# A nanobody against a ribbon-helix-helix antitoxin

The target is a ribbon-helix-helix domain protein from Actinomycetaceae, the antitoxin component of a toxin-antitoxin system. The sequence used here may be a single domain of it.

Target sequence: MLTYNELTRGGTMDRDSLYDAARQALSREGHEDGGPGFRLDCVDAVTRWVVAVAVEKAAATTLLDADIQGASTVEDLVDLADVQTQAADRRAGA

Starting nanobody (VHH): QVQLVETGGGLVQPGGSLRLSCTASGFIGDIYLMTWYRQAPGKQRELVAVIRIRTDYPNYTDSVRGRFTISRDNTKNMVYLQMNSLKPEDTAVYYCNVGDDPSWGQGTQVTVSS

In silico complex, binder last:
Amino acid sequence: MLTYNELTRGGTMDRDSLYDAARQALSREGHEDGGPGFRLDCVDAVTRWVVAVAVEKAAATTLLDADIQGASTVEDLVDLADVQTQAADRRAGA
Amino acid sequence: QVQLVETGGGLVQPGGSLRLSCTASGFIGDIYLMTWYRQAPGKQRELVAVIRIRTDYPNYTDSVRGRFTISRDNTKNMVYLQMNSLKPEDTAVYYCNVGDDPSWGQGTQVTVSS
Repeated sequence: MLTYNELTRGGTMDRDSLYDAARQALSREGHEDGGPGFRLDCVDAVTRWVVAVAVEKAAATTLLDADIQGASTVEDLVDLADVQTQAADRRAGA
Repeated sequence: QVQLVETGGGLVQPGGSLRLSCTASGFIGDIYLMTWYRQAPGKQRELVAVIRIRTDYPNYTDSVRGRFTISRDNTKNMVYLQMNSLKPEDTAVYYCNVGDDPSWGQGTQVTVSS
């Protein structure tokens, strides 16, 4: 028998969906190897922003420009979005 | 259905300037990013410039940085690309796009010829 807490703790903000959004954005721009370790600081600056906005949209959140500029990998962007989404969910649940 | 209309292309000598415009209509939902791409004959379409709608923050590829300026009209879904110091290598059809929409306009031809 699952408790209420176990049922409500099943959502981790679907990090797979955020990685899928980043991967699709990178693939559209010609980067087929866009996994979590993909280095955003080794590609053209335009690509970083295309990926960041795709992650924001998928997470339904807003990242700060400074945080986007400072991200080194796709995983860094996903981590930022995941943390912000979890914080927003807790405030909305209050 | 998103409609994208690019205008302002033309024939110009090296060192010249052009201003491209893009109008987006029929978009459902929020627009987060507007982009300019270009495609030269026989090449893949490549990113040129982006502007983040929420902050009006622009970014450019290295090949155009310092020569091209992206901007938008805050009262409309319009984006511009001011192209200065044009080079023959900038010859391409220029396209705009909005976010991740798969639709493309006809583009506008820019030809830089000496």

The site is mostly helical. Target residues Val46, Trp49, Val50 and Val53 form a hydrophobic patch, bordered by the charged side chains of Arg28, Glu29, Asp44, Glu56, Lys57 and Asp65. Residues are numbered sequentially along each chain, not by an antibody scheme.

All structures and effects on binding described here are computed predictions, not measurements. Each mutant is made from, and compared with, the baseline, meaning the best design up to that point.

## CDR2 and the hydrophobic patch

The first mutant changes binder Arg54 to Ser, at a CDR2 position that only grazes target Thr62. Predicted affinity is essentially unchanged, and the starting design remains the baseline. Serine makes the same glancing contact, suggesting that the long, charged side chain contributes little here.

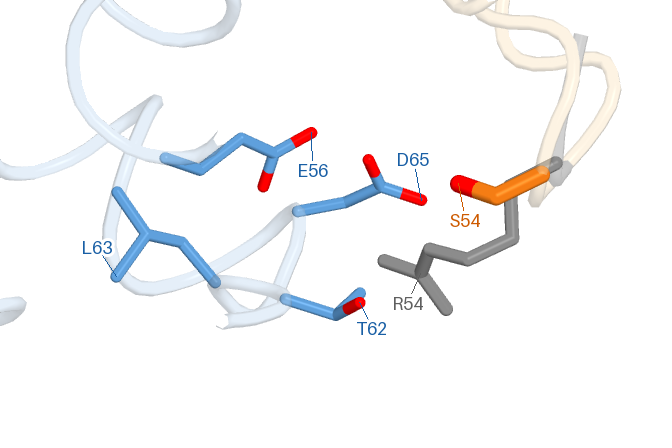
Arg54 to Ser, with the old side chain in gray, the new one in orange, and target Glu56, Thr62, Leu63 and Asp65 in blue. Only one of the repeated predictions is pictured each time, with dashes for its possible hydrogen bonds; only those that persist from model to model count as bonds in the text.

In CDR1, binder Leu33 rests on target Val50 and Val53. Changing Leu33 to Phe is expected to reduce affinity sharply, so leucine stays. No reliable complex is predicted for the mutant. The phenyl ring may fit the two valines poorly, but there are no contacts from which to confirm this.

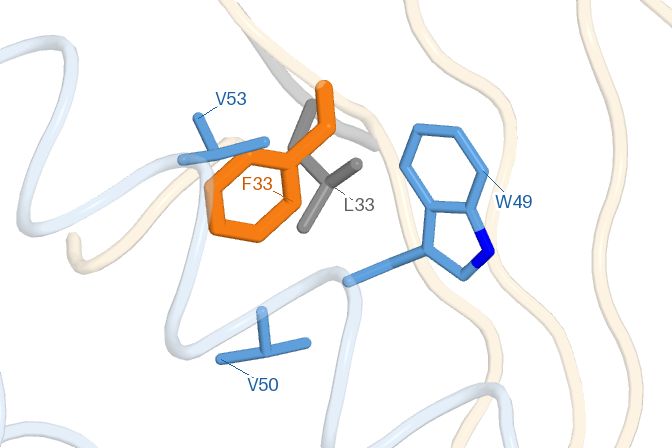
Leu33 to Phe, beside target Trp49, Val50 and Val53.

The next mutant combines Arg52 to Val with Asp101 to Tyr. Binder Arg52 lies against target Trp49, forms salt bridges with Glu56 and Asp65, and hydrogen-bonds to the backbone of Leu63, whereas binder Asp101 just brushes target Arg28. Predicted affinity falls steeply, and both changes are dropped. The binding mode becomes uncertain. Valine cannot donate side-chain hydrogen bonds to the two target carboxylates, which is a likely cause, although the tyrosine may contribute.

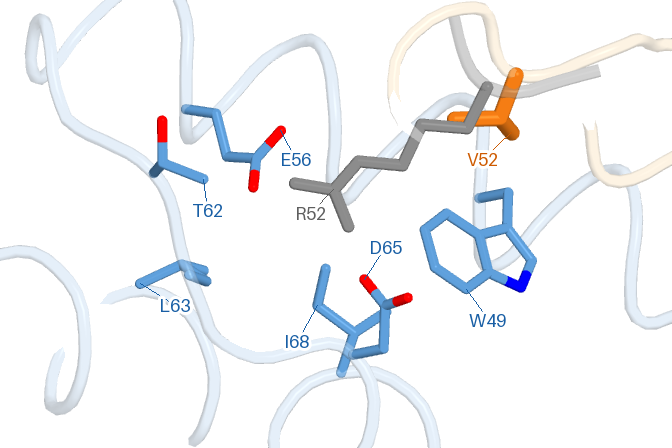
Arg52 to Val, among target Trp49, Glu56, Leu63 and Asp65.

Binder Tyr57 also leans on target Trp49, while Asp100 in CDR3 pairs with target Lys57. Together, Tyr57 to Lys and Asp100 to Glu are expected to reduce affinity, and the baseline stands. The new lysine scarcely reaches target Asp65, and the glutamate only skims target Arg28 and Lys57. Binder Val50 gains contact with target Trp49, but binder Thr55 lets go of target Asp65. The loss of aromatic packing, of polar bonds, or of both could explain the decline.

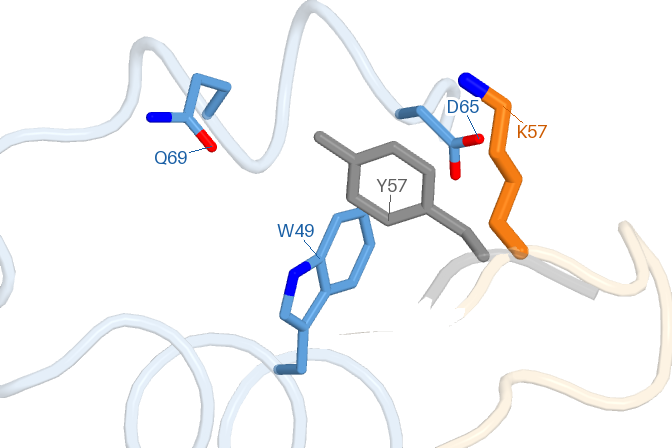
Tyr57 to Lys, with target Trp49, Asp65 and Gln69.

Asn59 to Thr alters another binder neighbor of target Trp49, and comes with Asp100 to Gly, which removes the partner of target Lys57. Predicted affinity holds about level, and neither change is kept. Threonine sits against target Ala45, Val46 and Trp49 and hydrogen-bonds to the last, while the glycine backbone bonds to target Arg28. Binder Val50 also meets target Trp49, and binder Arg54 pairs with target Asp65. These gains may offset the missing salt bridge.

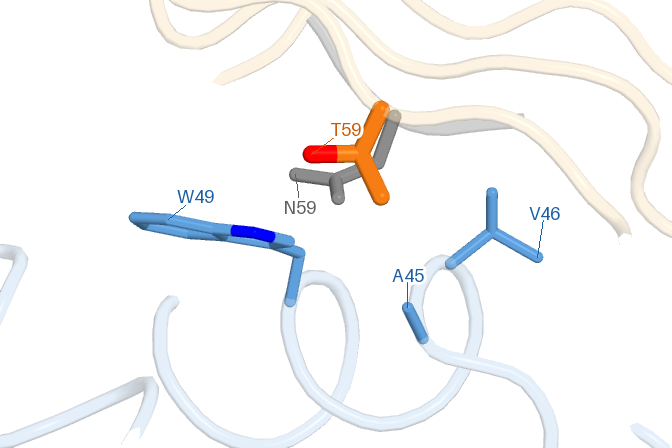
Asn59 to Thr, next to target Ala45, Val46 and Trp49.

## Aromatic rings near target Val53 and Trp49

Leu33 to Trp returns to the binder position over target Val50 and Val53. Little change in affinity is expected, and the baseline keeps leucine. The indole lies along target Val53, Ala54 and Lys57, and binder Val50 meets target Val50. In exchange, binder Tyr32 leaves target Val53 and binder Thr55 leaves target Asp65, so gains and losses appear to cancel. Since tryptophan is tolerated, size alone cannot explain the result with phenylalanine.

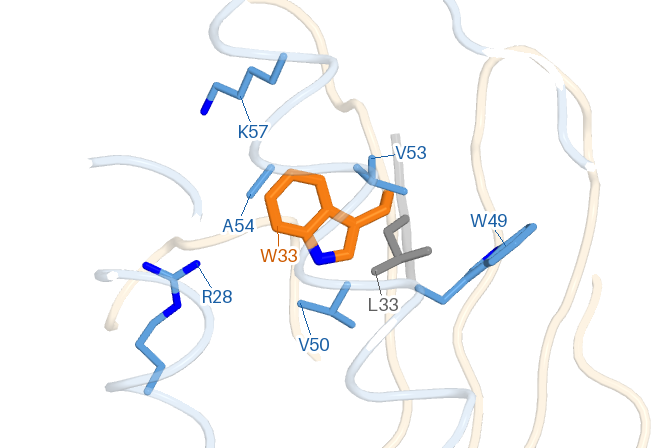
Leu33 to Trp, with target Val50, Val53, Ala54 and Lys57.

Two adjacent CDR2 changes follow, Tyr57 to Phe and Pro58 to Thr. The tyrosine touches target Trp49, and the proline has no lasting contact with the target. Predicted affinity rises, and this mutant becomes the baseline. Phenylalanine keeps the contact with Trp49, while threonine remains unengaged. Binder Leu33 and Val50 now reach that tryptophan as binder Asn59 withdraws, and framework Thr61 hydrogen-bonds to target Asp44. A more hydrophobic setting for the indole may be the benefit, whether it comes from removing the hydroxyl or from freeing the backbone of proline.

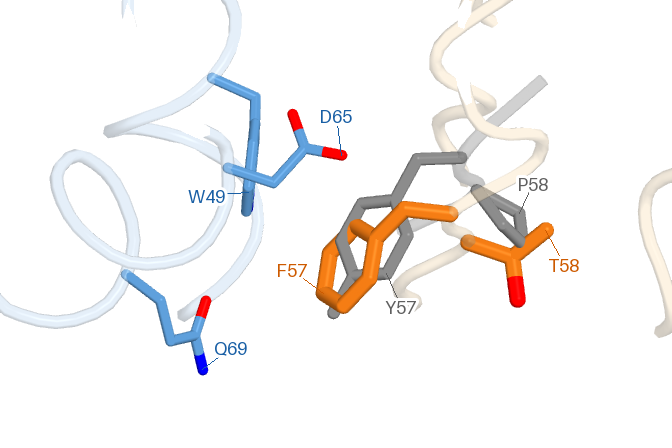
Tyr57 to Phe and Pro58 to Thr, with target Trp49, Asp65 and Gln69.

## The charged rim at target Glu56, Lys57 and Asp65

Arg52 to Ile and Arg54 to Asn replace both the binder arginine that spans target Trp49, Glu56, Leu63 and Asp65 and the one now resting on target Thr62. The pair is expected to reduce affinity greatly and is discarded. The nanobody can no longer be placed with confidence. As with valine, a nonpolar residue at position 52 probably leaves the two acids without a partner, though neither mutant tests this alone.

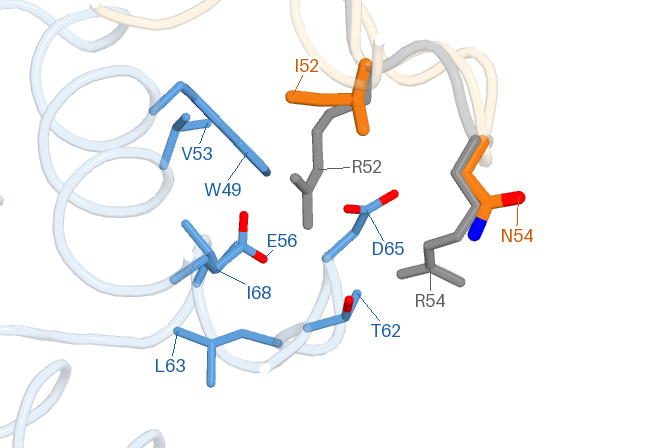
Arg52 to Ile and Arg54 to Asn, laid onto the baseline pose near target Trp49, Glu56, Thr62 and Asp65.

Arg52 to His alters the same network, this time alongside Gly99 to Asp, at a CDR3 position with no steady partner in the baseline. The combination is expected to enhance affinity, and both changes are carried forward. Histidine stays against target Trp49 and hydrogen-bonds to both Glu56 and Asp65. Binder Asp99 takes over the salt bridge to target Lys57 from binder Asp100, which now lies near the similarly charged target Glu29, and binder Tyr32 adds contact with target Glu56. Histidine plausibly preserves enough of arginine's role for the new ion pair to pay off, but the two effects are not separated.

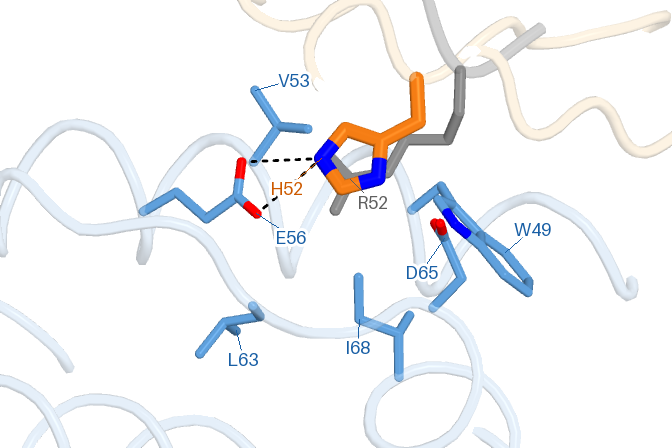
Arg52 to His, among target Trp49, Glu56, Leu63 and Asp65.

## CDR1 beside target Val53, Glu56 and Lys57

Binder Tyr32 now covers target Val53, Glu56 and Lys57, and binder Asp100 forms a salt bridge with target Arg28 despite the nearby Glu29. With Tyr32 to Phe and Asp100 to Leu, predicted affinity falls markedly, so neither is retained. Phenylalanine touches the same residues as tyrosine. Leucine keeps a backbone hydrogen bond to target Arg28 and reaches target Ala25 and Val50, but the salt bridge is gone. Binder Leu33 and Asn59 also lose target Trp49 and Val46, respectively. Either change might be loosening the fit over the hydrophobic patch.

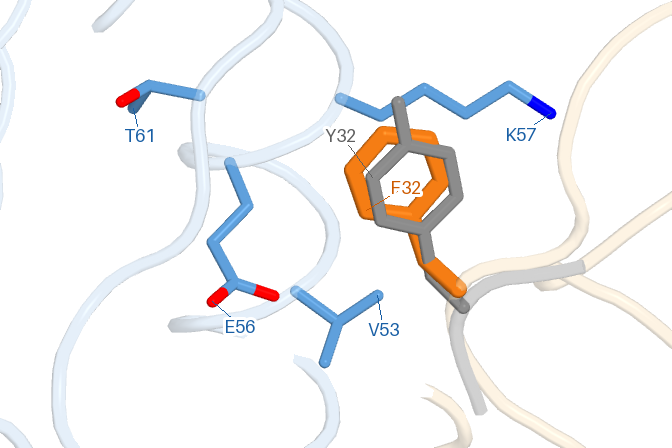
Tyr32 to Phe, against target Val53, Glu56 and Lys57.

Tyr32 to Asn replaces the same ring, together with Val50 to Ile, where the binder meets target Val46 and Trp49. A large fall in predicted affinity leaves the baseline as it is. No dependable arrangement of the two chains emerges. Asparagine may be too short to cover the helix, or isoleucine may crowd the patch.

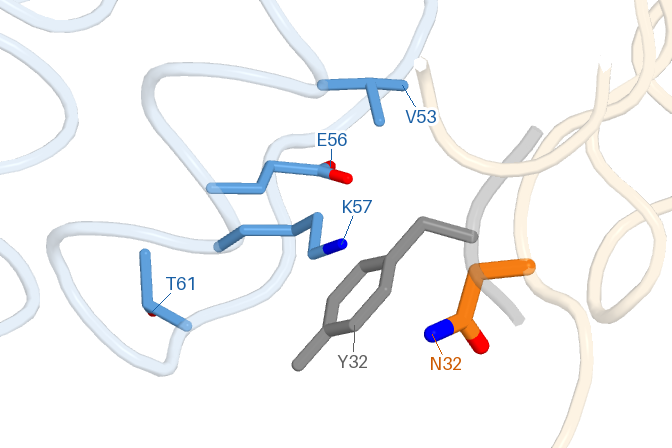
Tyr32 to Asn, superimposed on the baseline pose with target Val53, Glu56 and Lys57.

Another mutant pairs Tyr32 to Asp with Phe57 to Trp, whose original ring touches target Trp49 and Asp65. These changes are expected to reduce affinity severely and are set aside. The modelled complex is too uncertain to interpret. A carboxylate beside target Glu56 could be repelled, and the larger ring at binder position 57 may also fit badly.

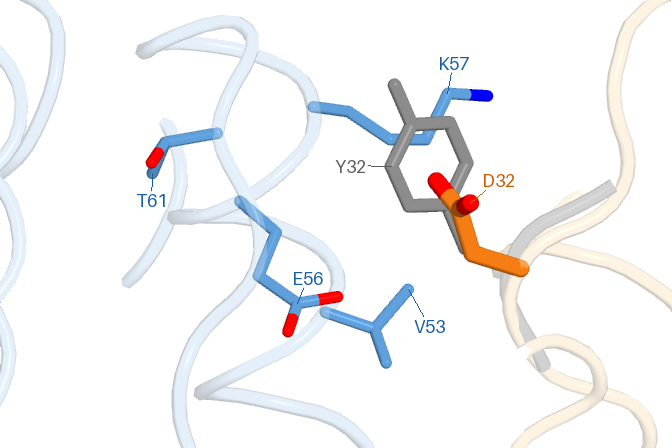
Tyr32 to Asp, placed on the baseline pose beside target Val53, Glu56 and Lys57.

Tyr32 to Arg, made alone, exchanges the ring over target Val53, Glu56 and Lys57 for a long cationic side chain. Predicted affinity falls far below that of the baseline, which keeps its tyrosine. The mutant has no well-defined docking geometry, so contacts do not explain why arginine fares poorly in this background.

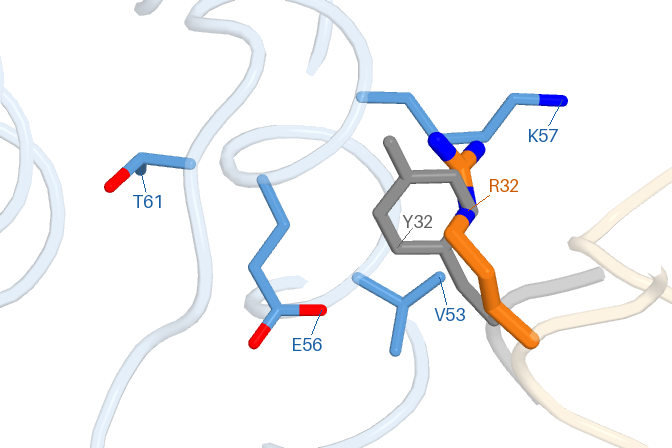
Tyr32 to Arg, overlaid on the baseline pose with target Val53, Glu56, Lys57 and Thr61.

## The three CDRs around the central helix

His52 to Arg is next combined with Asp100 to Ser. The binder histidine touches target Trp49 and hydrogen-bonds to Glu56 and Asp65, while the aspartate pairs with target Arg28, close to Glu29. Predicted affinity rises, giving a new baseline. Arginine restores both salt bridges and the bond to the backbone of target Leu63. Serine gives up the ion pair with target Arg28 but keeps the backbone hydrogen bond. The gain may reflect better charge pairing at position 52, relief of repulsion from target Glu29, or both.

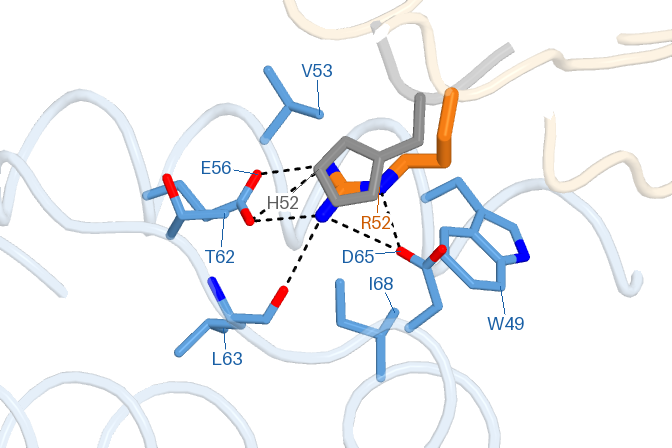
His52 to Arg, with target Trp49, Glu56, Leu63 and Asp65.

In this baseline, binder Leu33 contacts target Trp49, Val50 and Val53, and binder Asp99 touches target Val53 while pairing with Lys57. Leu33 to Phe with Asp99 to Asn is expected to reduce affinity substantially, and the mutant is not kept. Its position on the target is unresolved. Asparagine cannot form the salt bridge, but phenylalanine alone has a similar effect in the starting design, so the cost of losing the charge is unknown.

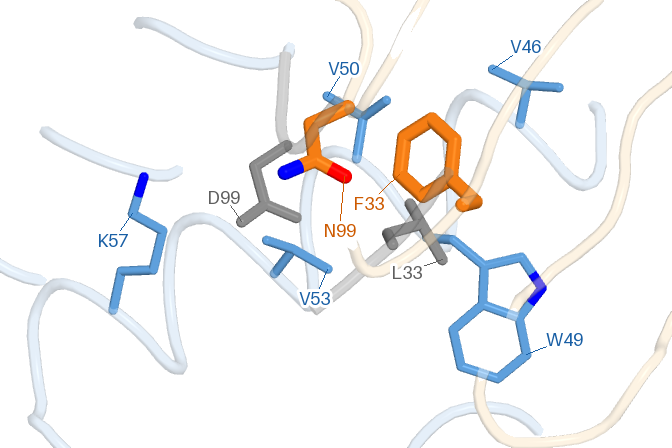
Leu33 to Phe and Asp99 to Asn, near target Trp49, Val50, Val53 and Lys57.

Phe57 to Ile swaps the binder ring beside target Trp49 and Asp65 for a branched aliphatic group. Predicted affinity falls steeply, and phenylalanine stays. Isoleucine touches the same two residues, yet binder Leu33 parts from target Trp49, binder Asn59 from target Val46, and binder Thr61 loses its hydrogen bond to target Asp44. A flat ring seems to support the surrounding interface in a way that hydrophobicity alone does not.

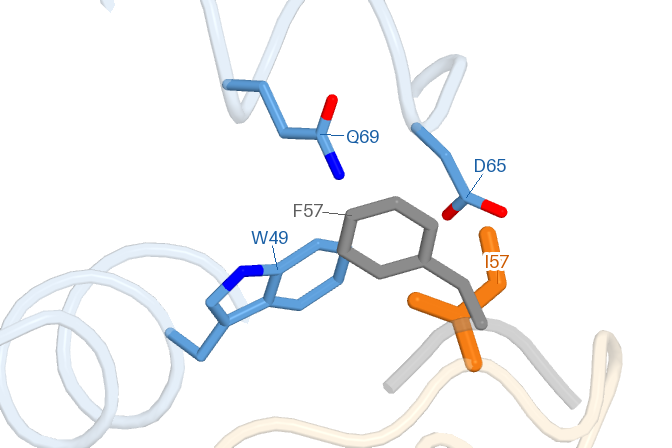
Phe57 to Ile, beside target Trp49, Asp65 and Gln69.

Tyr32 to Arg is then made in the current baseline, where the tyrosine still covers target Val53, Glu56 and Lys57. Here the change is expected to enhance affinity, and it is adopted. Arginine keeps those contacts, forms a salt bridge with target Glu56 and hydrogen-bonds to the backbone of target Thr61. Binder Phe57 gains target Gln69, while binder Leu47 leaves target Glu29. This mutant differs from the earlier Tyr32 to Arg mutant only in having Arg52 and Ser100, so one or both presumably hold the nanobody where Arg32 can reach its partners.

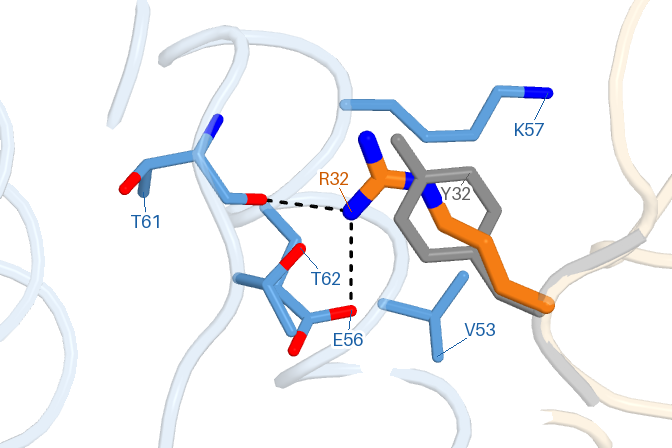
Tyr32 to Arg, with target Val53, Glu56, Lys57, Thr61 and Thr62.

## The interface as a whole

This last mutant is the best design overall, with a confidently modelled interface and a predicted affinity far above that of the start. It carries Tyr32 to Arg, Tyr57 to Phe, Pro58 to Thr, Gly99 to Asp and Asp100 to Ser.

Final nanobody: QVQLVETGGGLVQPGGSLRLSCTASGFIGDIRLMTWYRQAPGKQRELVAVIRIRTDFTNYTDSVRGRFTISRDNTKNMVYLQMNSLKPEDTAVYYCNVDSDPSWGQGTQVTVSS

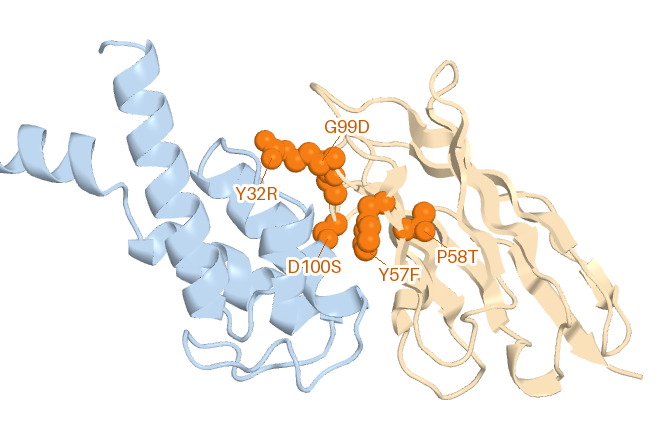
The final complex, with the target in pale blue, the binder in pale orange and the side chains that differ from the start as orange spheres.

The predictions favor a binder that encloses target Trp49 and the nearby valines with well-fitted hydrophobic groups: leucine at position 33, valine at 50 and a phenyl ring at 57. Around this core they favor complementary polar groups. Binder position 52 needs hydrogen bonds to target Glu56 and Asp65, which arginine supplies in the best design and histidine can also make. Binder Asp99 pairs with target Lys57, and a small neutral residue suffices at position 100. Binder Tyr37, Thr55 and Thr61 add hydrogen bonds to target Glu29, Asp65 and Asp44, respectively, though none is varied here. Position 32 calls for a long side chain with a polar end, either tyrosine or, in the design carrying Arg52 and Ser100, preferably arginine.

The clearest choices to avoid are phenylalanine at binder position 33, isoleucine at 57, and arginine at 32 alongside His52 and Asp100. On the weaker evidence of paired changes, the predictions also disfavor aliphatic residues at 52 and short polar or acidic ones at 32.